# Reshaping a nanobody against UPF0235 protein E6J61_01705

The target is UPF0235 protein E6J61_01705 from a Deltaproteobacteria bacterium.

Target sequence: MGNDLELRIRAQPGARQTEVNGLHGELLKIRVRARAIEGAANEALLEFLADELQVPRGRCELVSGEKHREKRILVREAPRAHCESVLARWAAQGRTSS

Starting nanobody, numbered straight along the chain: QVQLQESGGGLVQTGGSLRLSCKASGRTFIIARMAWSRQAPGKQREFVASIRRRDGKTYYSGSVKGRFTVSRDNAKETVYLQMNDLKPEDSAVYYCAARLFGLTWPSDGNYDYWGRGTQVTVSS

Nothing here was tested at the bench: the structures, and every effect on binding, are a model's predictions.

## The first and third loops against the target's helices

The first mutant paired two replacements, F29→L in the binder's first loop (CDR1) and Y113→W near the end of its third (CDR3). F29 had packed on the target's A88, A91 and R95, while Y113 packed on the target's E84 and hydrogen-bonded to it. Engineered into the starting design, the pair was predicted to loosen binding. Neither new side chain settled into a placement the model could trust, so the contacts don't say which replacement did the harm.

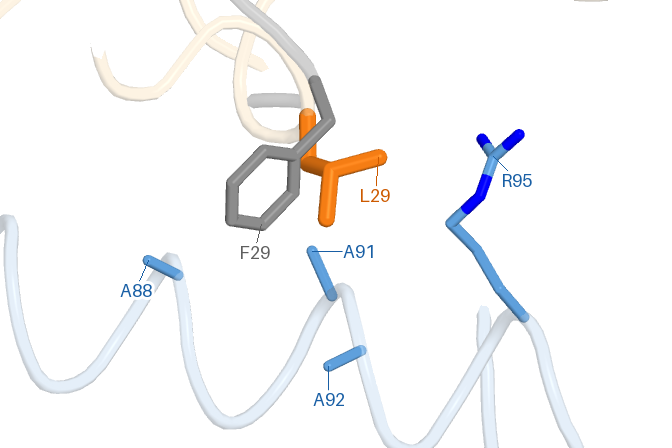
F29→L beside the target's A88, A91, A92 and R95, with the old side chain in gray, the new one in orange and the target in blue. In every panel, a dashed line is a polar contact in that particular model; a bond that most other predictions lack is treated as absent in the text.

Next came F101→Y, in the middle of CDR3. F101 lay against the target's L23 and E26. The binder with Y101 was predicted to match the incumbent, which stayed as it was. The tyrosine packed on the same two residues. Since it is also aromatic and nearly the same size, it probably filled the same space, with its extra hydroxyl making little difference.

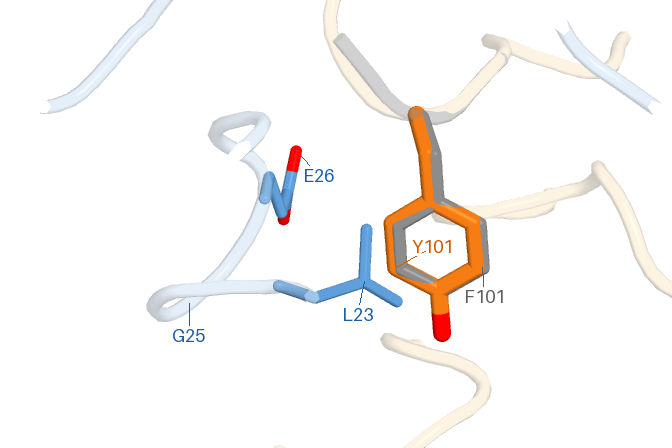
F101→Y near the target's L23, G25 and E26.

One position earlier, the next mutant carried L100→D. L100 packed on the target's E84 and L87, and its backbone hydrogen-bonded to the target's R8. Carrying D100, the binder was probably weaker than the incumbent, by the model's estimate. No trustworthy placement emerged for the aspartate. A likely reason is charge: the replacement swapped a greasy side chain for a negative one beside E84, which is negative too.

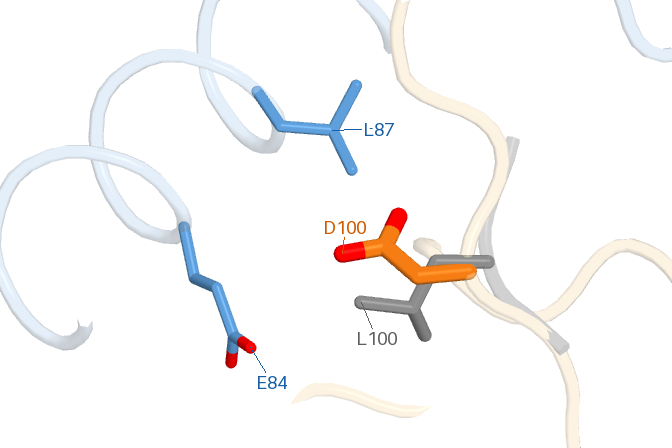
L100→D, laid onto the earlier design's pose, near the target's E84 and L87.

Back in CDR1, F29→I was tried alone. The phenylalanine still touched the target's A88, A91 and R95. With I29 on the binder, predicted binding went up, and this mutant became the incumbent. The isoleucine kept all three contacts and added A92, while the binder's R27 and I30 now also packed on the target's E84. A compact, branched, greasy side chain seems to suit this alanine-rich stretch of helix.

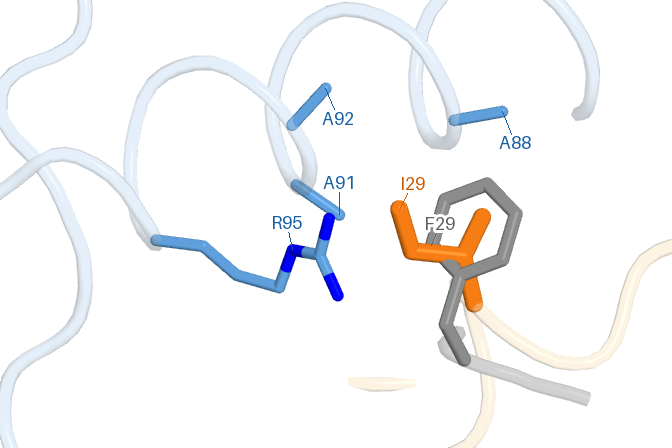
F29→I against the target's A88, A91, A92 and R95.

## The end of CDR3, around E84 and R80

The next mutant replaced Y113 with leucine. In the incumbent, this tyrosine still packed on the target's E84 and hydrogen-bonded to it. Against the target, the Y113→L variant was predicted to perform far worse than the incumbent. The leucine had no confident placement. It cannot offer a side-chain hydrogen bond, which probably left the charged E84 without a suitable partner.

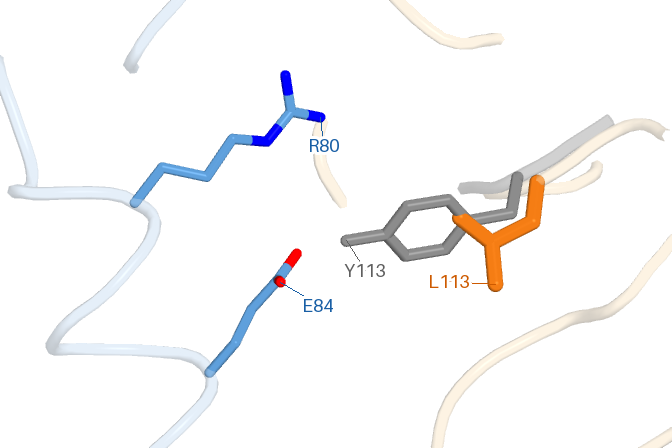
Y113→L near the target's R80 and E84.

S107→L followed, further back in CDR3. In the incumbent, S107 had no steady contact with the target. Engineered into that design, the leucine was predicted to loosen binding. It only grazed the target's N3, although the neighboring P106 picked up packing on the target's D4. A greasy side chain that finds no greasy partner gains little, which may be part of the reason.

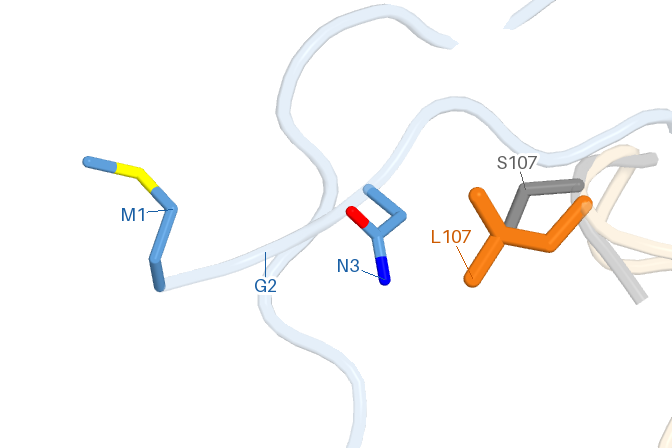
S107→L near the target's M1, G2 and N3.

Position 113 came up again, this time as Y113→N, with the same tyrosine contacts to E84 at stake. The binder with N113 was predicted to fall far behind the incumbent. Again the model found no reliable placement for the new side chain. Asparagine can hydrogen-bond, but it is smaller than tyrosine and has no aromatic ring, so polarity alone was probably not enough here.

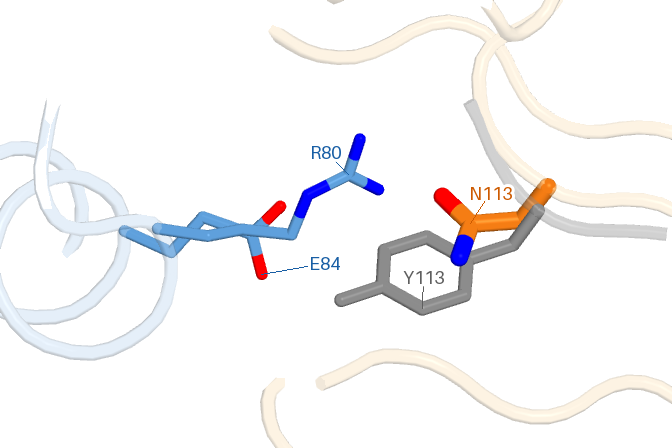
Y113→N near the target's R80 and E84.

Next door, D112→W was tried. D112 met the target through its backbone, which hydrogen-bonded to R80. Carrying W112, the binder was probably much weaker than the incumbent, according to the model. The tryptophan could not be placed with confidence. Its bulk is the likeliest problem, since a side chain that large may not fit where the loop's backbone sits close to the target.

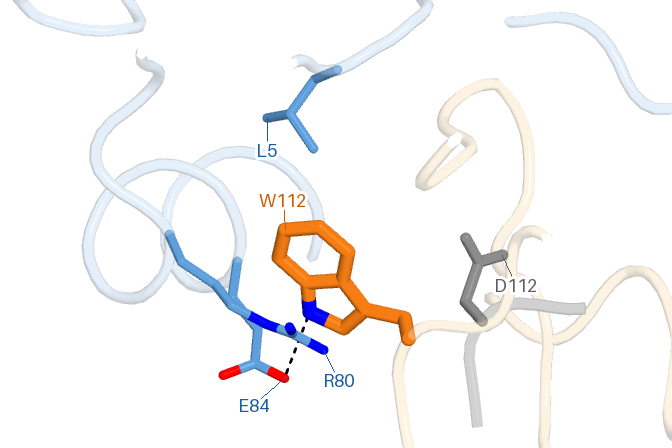
D112→W near the target's L5, R80 and E84.

The next mutant carried W105→H. W105 was one of the binder's busiest residues, packing on the target's N3, D4, L5, A78, R80 and C83 and hydrogen-bonding to E84. With H105 on the binder, predicted binding went down. The histidine only brushed D4, L5 and E6, and the salt bridge between the binder's D108 and the target's R80 disappeared. Histidine's smaller, more polar ring probably could not cover the same mixed surface.

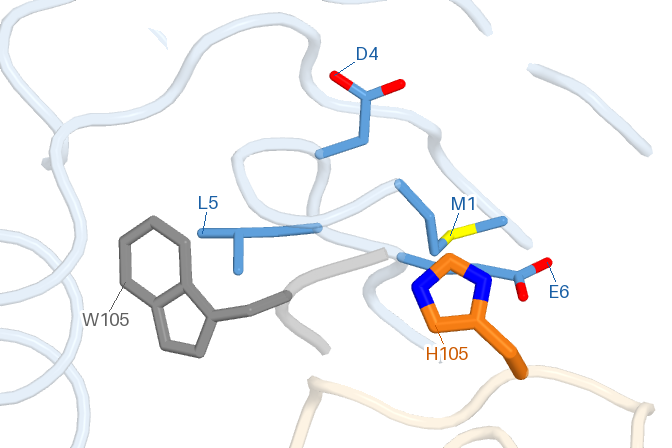
W105→H near the target's M1, D4, L5 and E6, with the old binder laid onto the new pose.

## CDR3 along the target's strand

Two replacements arrived together in the next mutant, T104→R and P106→L. T104 paired backbone to backbone with the target's E6 and also hydrogen-bonded to R8, while P106 packed on L5. Against the target, this double mutant was predicted to perform better than the incumbent, and both replacements were carried forward. R104 kept the backbone pairing with E6. L106 gained a backbone pairing with D4 and packed on D4, L5 and E6. The binder's R99 also no longer sat close to the like-charged R8, though R52 lost its packing on E26. Leucine's backbone can hydrogen-bond more freely than proline's, which may have helped, but the two changes were never separated.

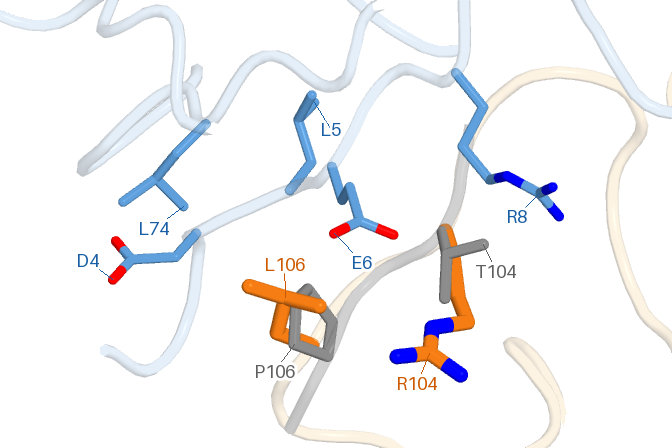
T104→R and P106→L along the target's D4, L5, E6, R8 and L74.

Position 112 then returned as D112→T. The aspartate's contact was still its backbone hydrogen bond to the target's R80. Engineered into the incumbent, threonine was predicted to tighten binding, and it was kept. T112 itself only skimmed R80 and E84. The gains lay elsewhere: the binder's R33 and R52 packed on E26, and R99 formed a salt bridge with it, while R27 let go of E84 and F101 let go of L28 and L87. Removing a negative charge near E84 may have eased some repulsion, but the contacts don't settle the cause.

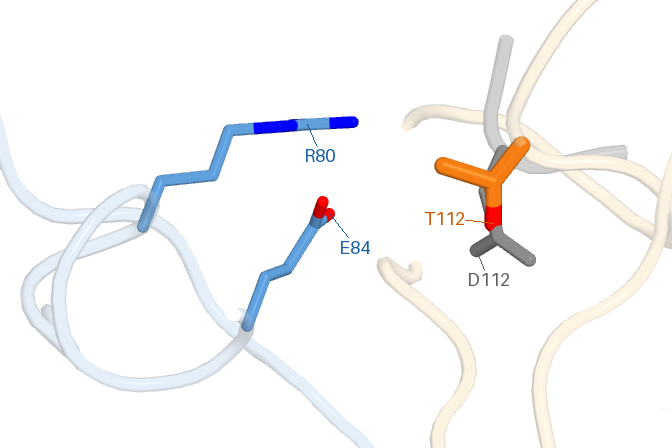
D112→T near the target's R80 and E84.

## The first two loops and the turn around E26

The next mutant combined I30→L and R33→K, both in CDR1. I30 packed on the target's E84, L87 and A88; R33 packed on E26 and formed a salt bridge with it. The binder with both replacements was predicted to underperform the incumbent. Yet L30 touched the same three residues, and K33 kept both the packing and the salt bridge. R27 exchanged its packing on A88 for a hydrogen bond to S85. These contacts don't explain the loss, and nothing shows which replacement caused it.

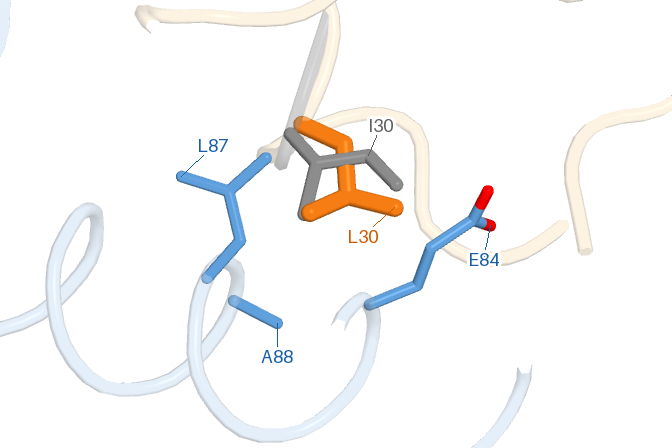
I30→L against the target's E84, L87 and A88.

R54→L, in the binder's second loop (CDR2), was then paired with G102→S in CDR3. R54 had only grazed the target's G25 and S98, whereas G102 paired backbone to backbone with R8 and E26. Carrying both, the binder was probably stronger than the incumbent, in the model's view, and both were adopted. L54 packed on L23. S102 kept the backbone pairings, while its side chain hydrogen-bonded to the backbone of R8 and L28 and packed on L28. Glycine has no side chain to offer such contacts, so the serine plausibly helped, but the leucine may have too.

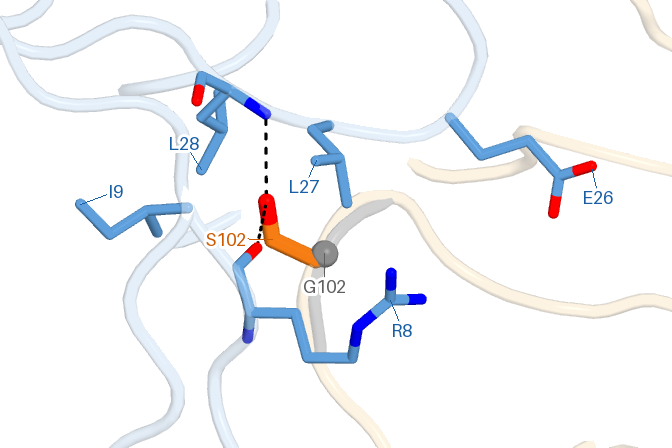
G102→S near the target's R8, I9, E26, L27 and L28.

## Trimming the greasy contacts

The next mutant joined I29→S to L103→A. I29 packed on the target's A88, A91, A92 and R95; L103 packed on L5, L7, C83 and L87. With both on the binder, predicted binding stayed flat, and the incumbent was retained. S29 hydrogen-bonded to the backbone of A88, and A103 kept only L87. The binder's L100 also lost E84 and L87, and L106 lost L5, against small gains by I30 on E84 and L54 on G25. So much lost packing would usually cost something, and the contacts don't explain why it seemed not to.

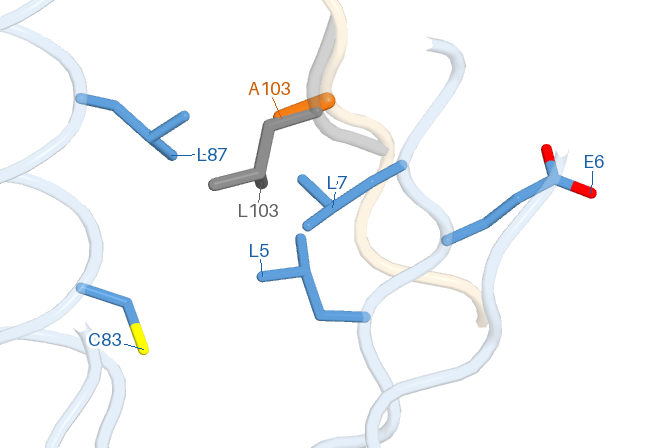
L103→A near the target's L5, E6, L7, C83 and L87.

R27→N tested the edge of CDR1. R27 packed on the target's S85 and A88. Against the target, the N27 variant was predicted to perform on par with the incumbent, which again stayed in place. The shorter asparagine merely skimmed E84 and A88. The arginine's packing was probably worth little to begin with.

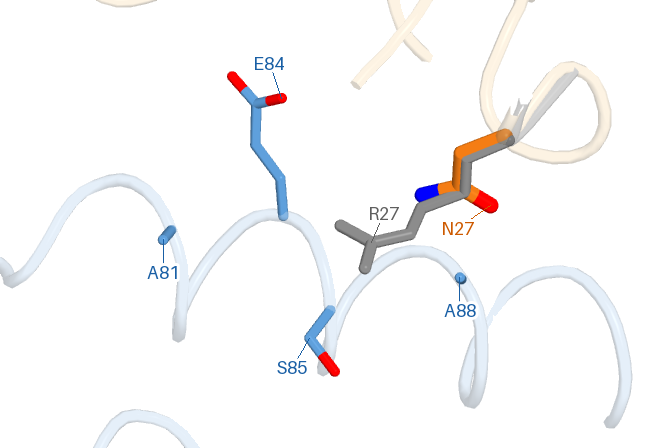
R27→N near the target's A81, E84, S85 and A88.

The last mutant paired R52→W in CDR2 with Y113→V in CDR3. R52 packed on the target's E26, and Y113 still packed on and hydrogen-bonded to E84. Engineered into the incumbent, the pair was predicted to loosen binding severely. W52 still packed on E26, but V113 had no steady contact at all. Several neighbors slipped too: I29 lost A91, R33 lost its packing on E26, and L100 lost L87. Valine, like leucine, cannot replace tyrosine's hydrogen bond. That fits the earlier results at 113, though the tryptophan's share remains unknown.

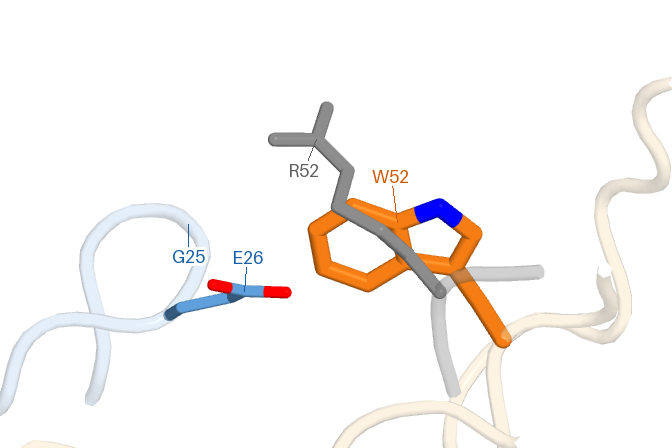
R52→W near the target's G25 and E26.

## The finished interface

The incumbent left standing carried F29→I, R54→L, G102→S, T104→R, P106→L and D112→T, and was predicted to bind far better than the starting nanobody.

Final design: QVQLQESGGGLVQTGGSLRLSCKASGRTIIIARMAWSRQAPGKQREFVASIRRLDGKTYYSGSVKGRFTVSRDNAKETVYLQMNDLKPEDSAVYYCAARLFSLRWLSDGNYTYWGRGTQVTVSS

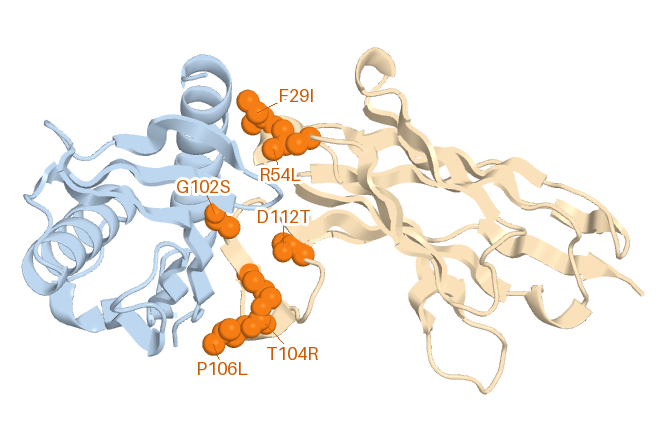
The whole final complex, with the target in pale blue, the binder in pale orange and the side chains that differ from the start as orange spheres.

## What this target wants from a binder

The predictions favor keeping tyrosine at 113, facing the target's E84. Leucine and asparagine each failed badly there alone, which points to a need for both an aromatic ring and a hydrogen-bonding group. Tryptophan and valine were tried only alongside other changes. W105 also looks important: a broad aromatic covers the patch from N3 to E84 better than histidine did.

At 100, a greasy side chain is favored over a negative one. At 112, small and uncharged did well and very bulky did poorly. At 101, either phenylalanine or tyrosine seems to serve.

The helix around A88 and A91 seemed to prefer isoleucine to phenylalanine at 29. That preference may be soft, since serine there, combined with alanine at 103, cost nothing in the model. Position 27 appears free to change.

Along the strand, the favored design keeps the backbone pairing of residues 102, 104 and 106, with serine, arginine and leucine there. R104 also ends up in a salt bridge with the target's E6. Since these changes came in pairs, their separate worth is unproven.

Around E26, positive side chains at 33 and 99 make sensible partners, though swapping R33 for lysine, together with a change at 30, was predicted to hurt. The things to avoid are negative charge beside E84, bulk at 112, and a greasy side chain at 107, where the target offers it little to hold.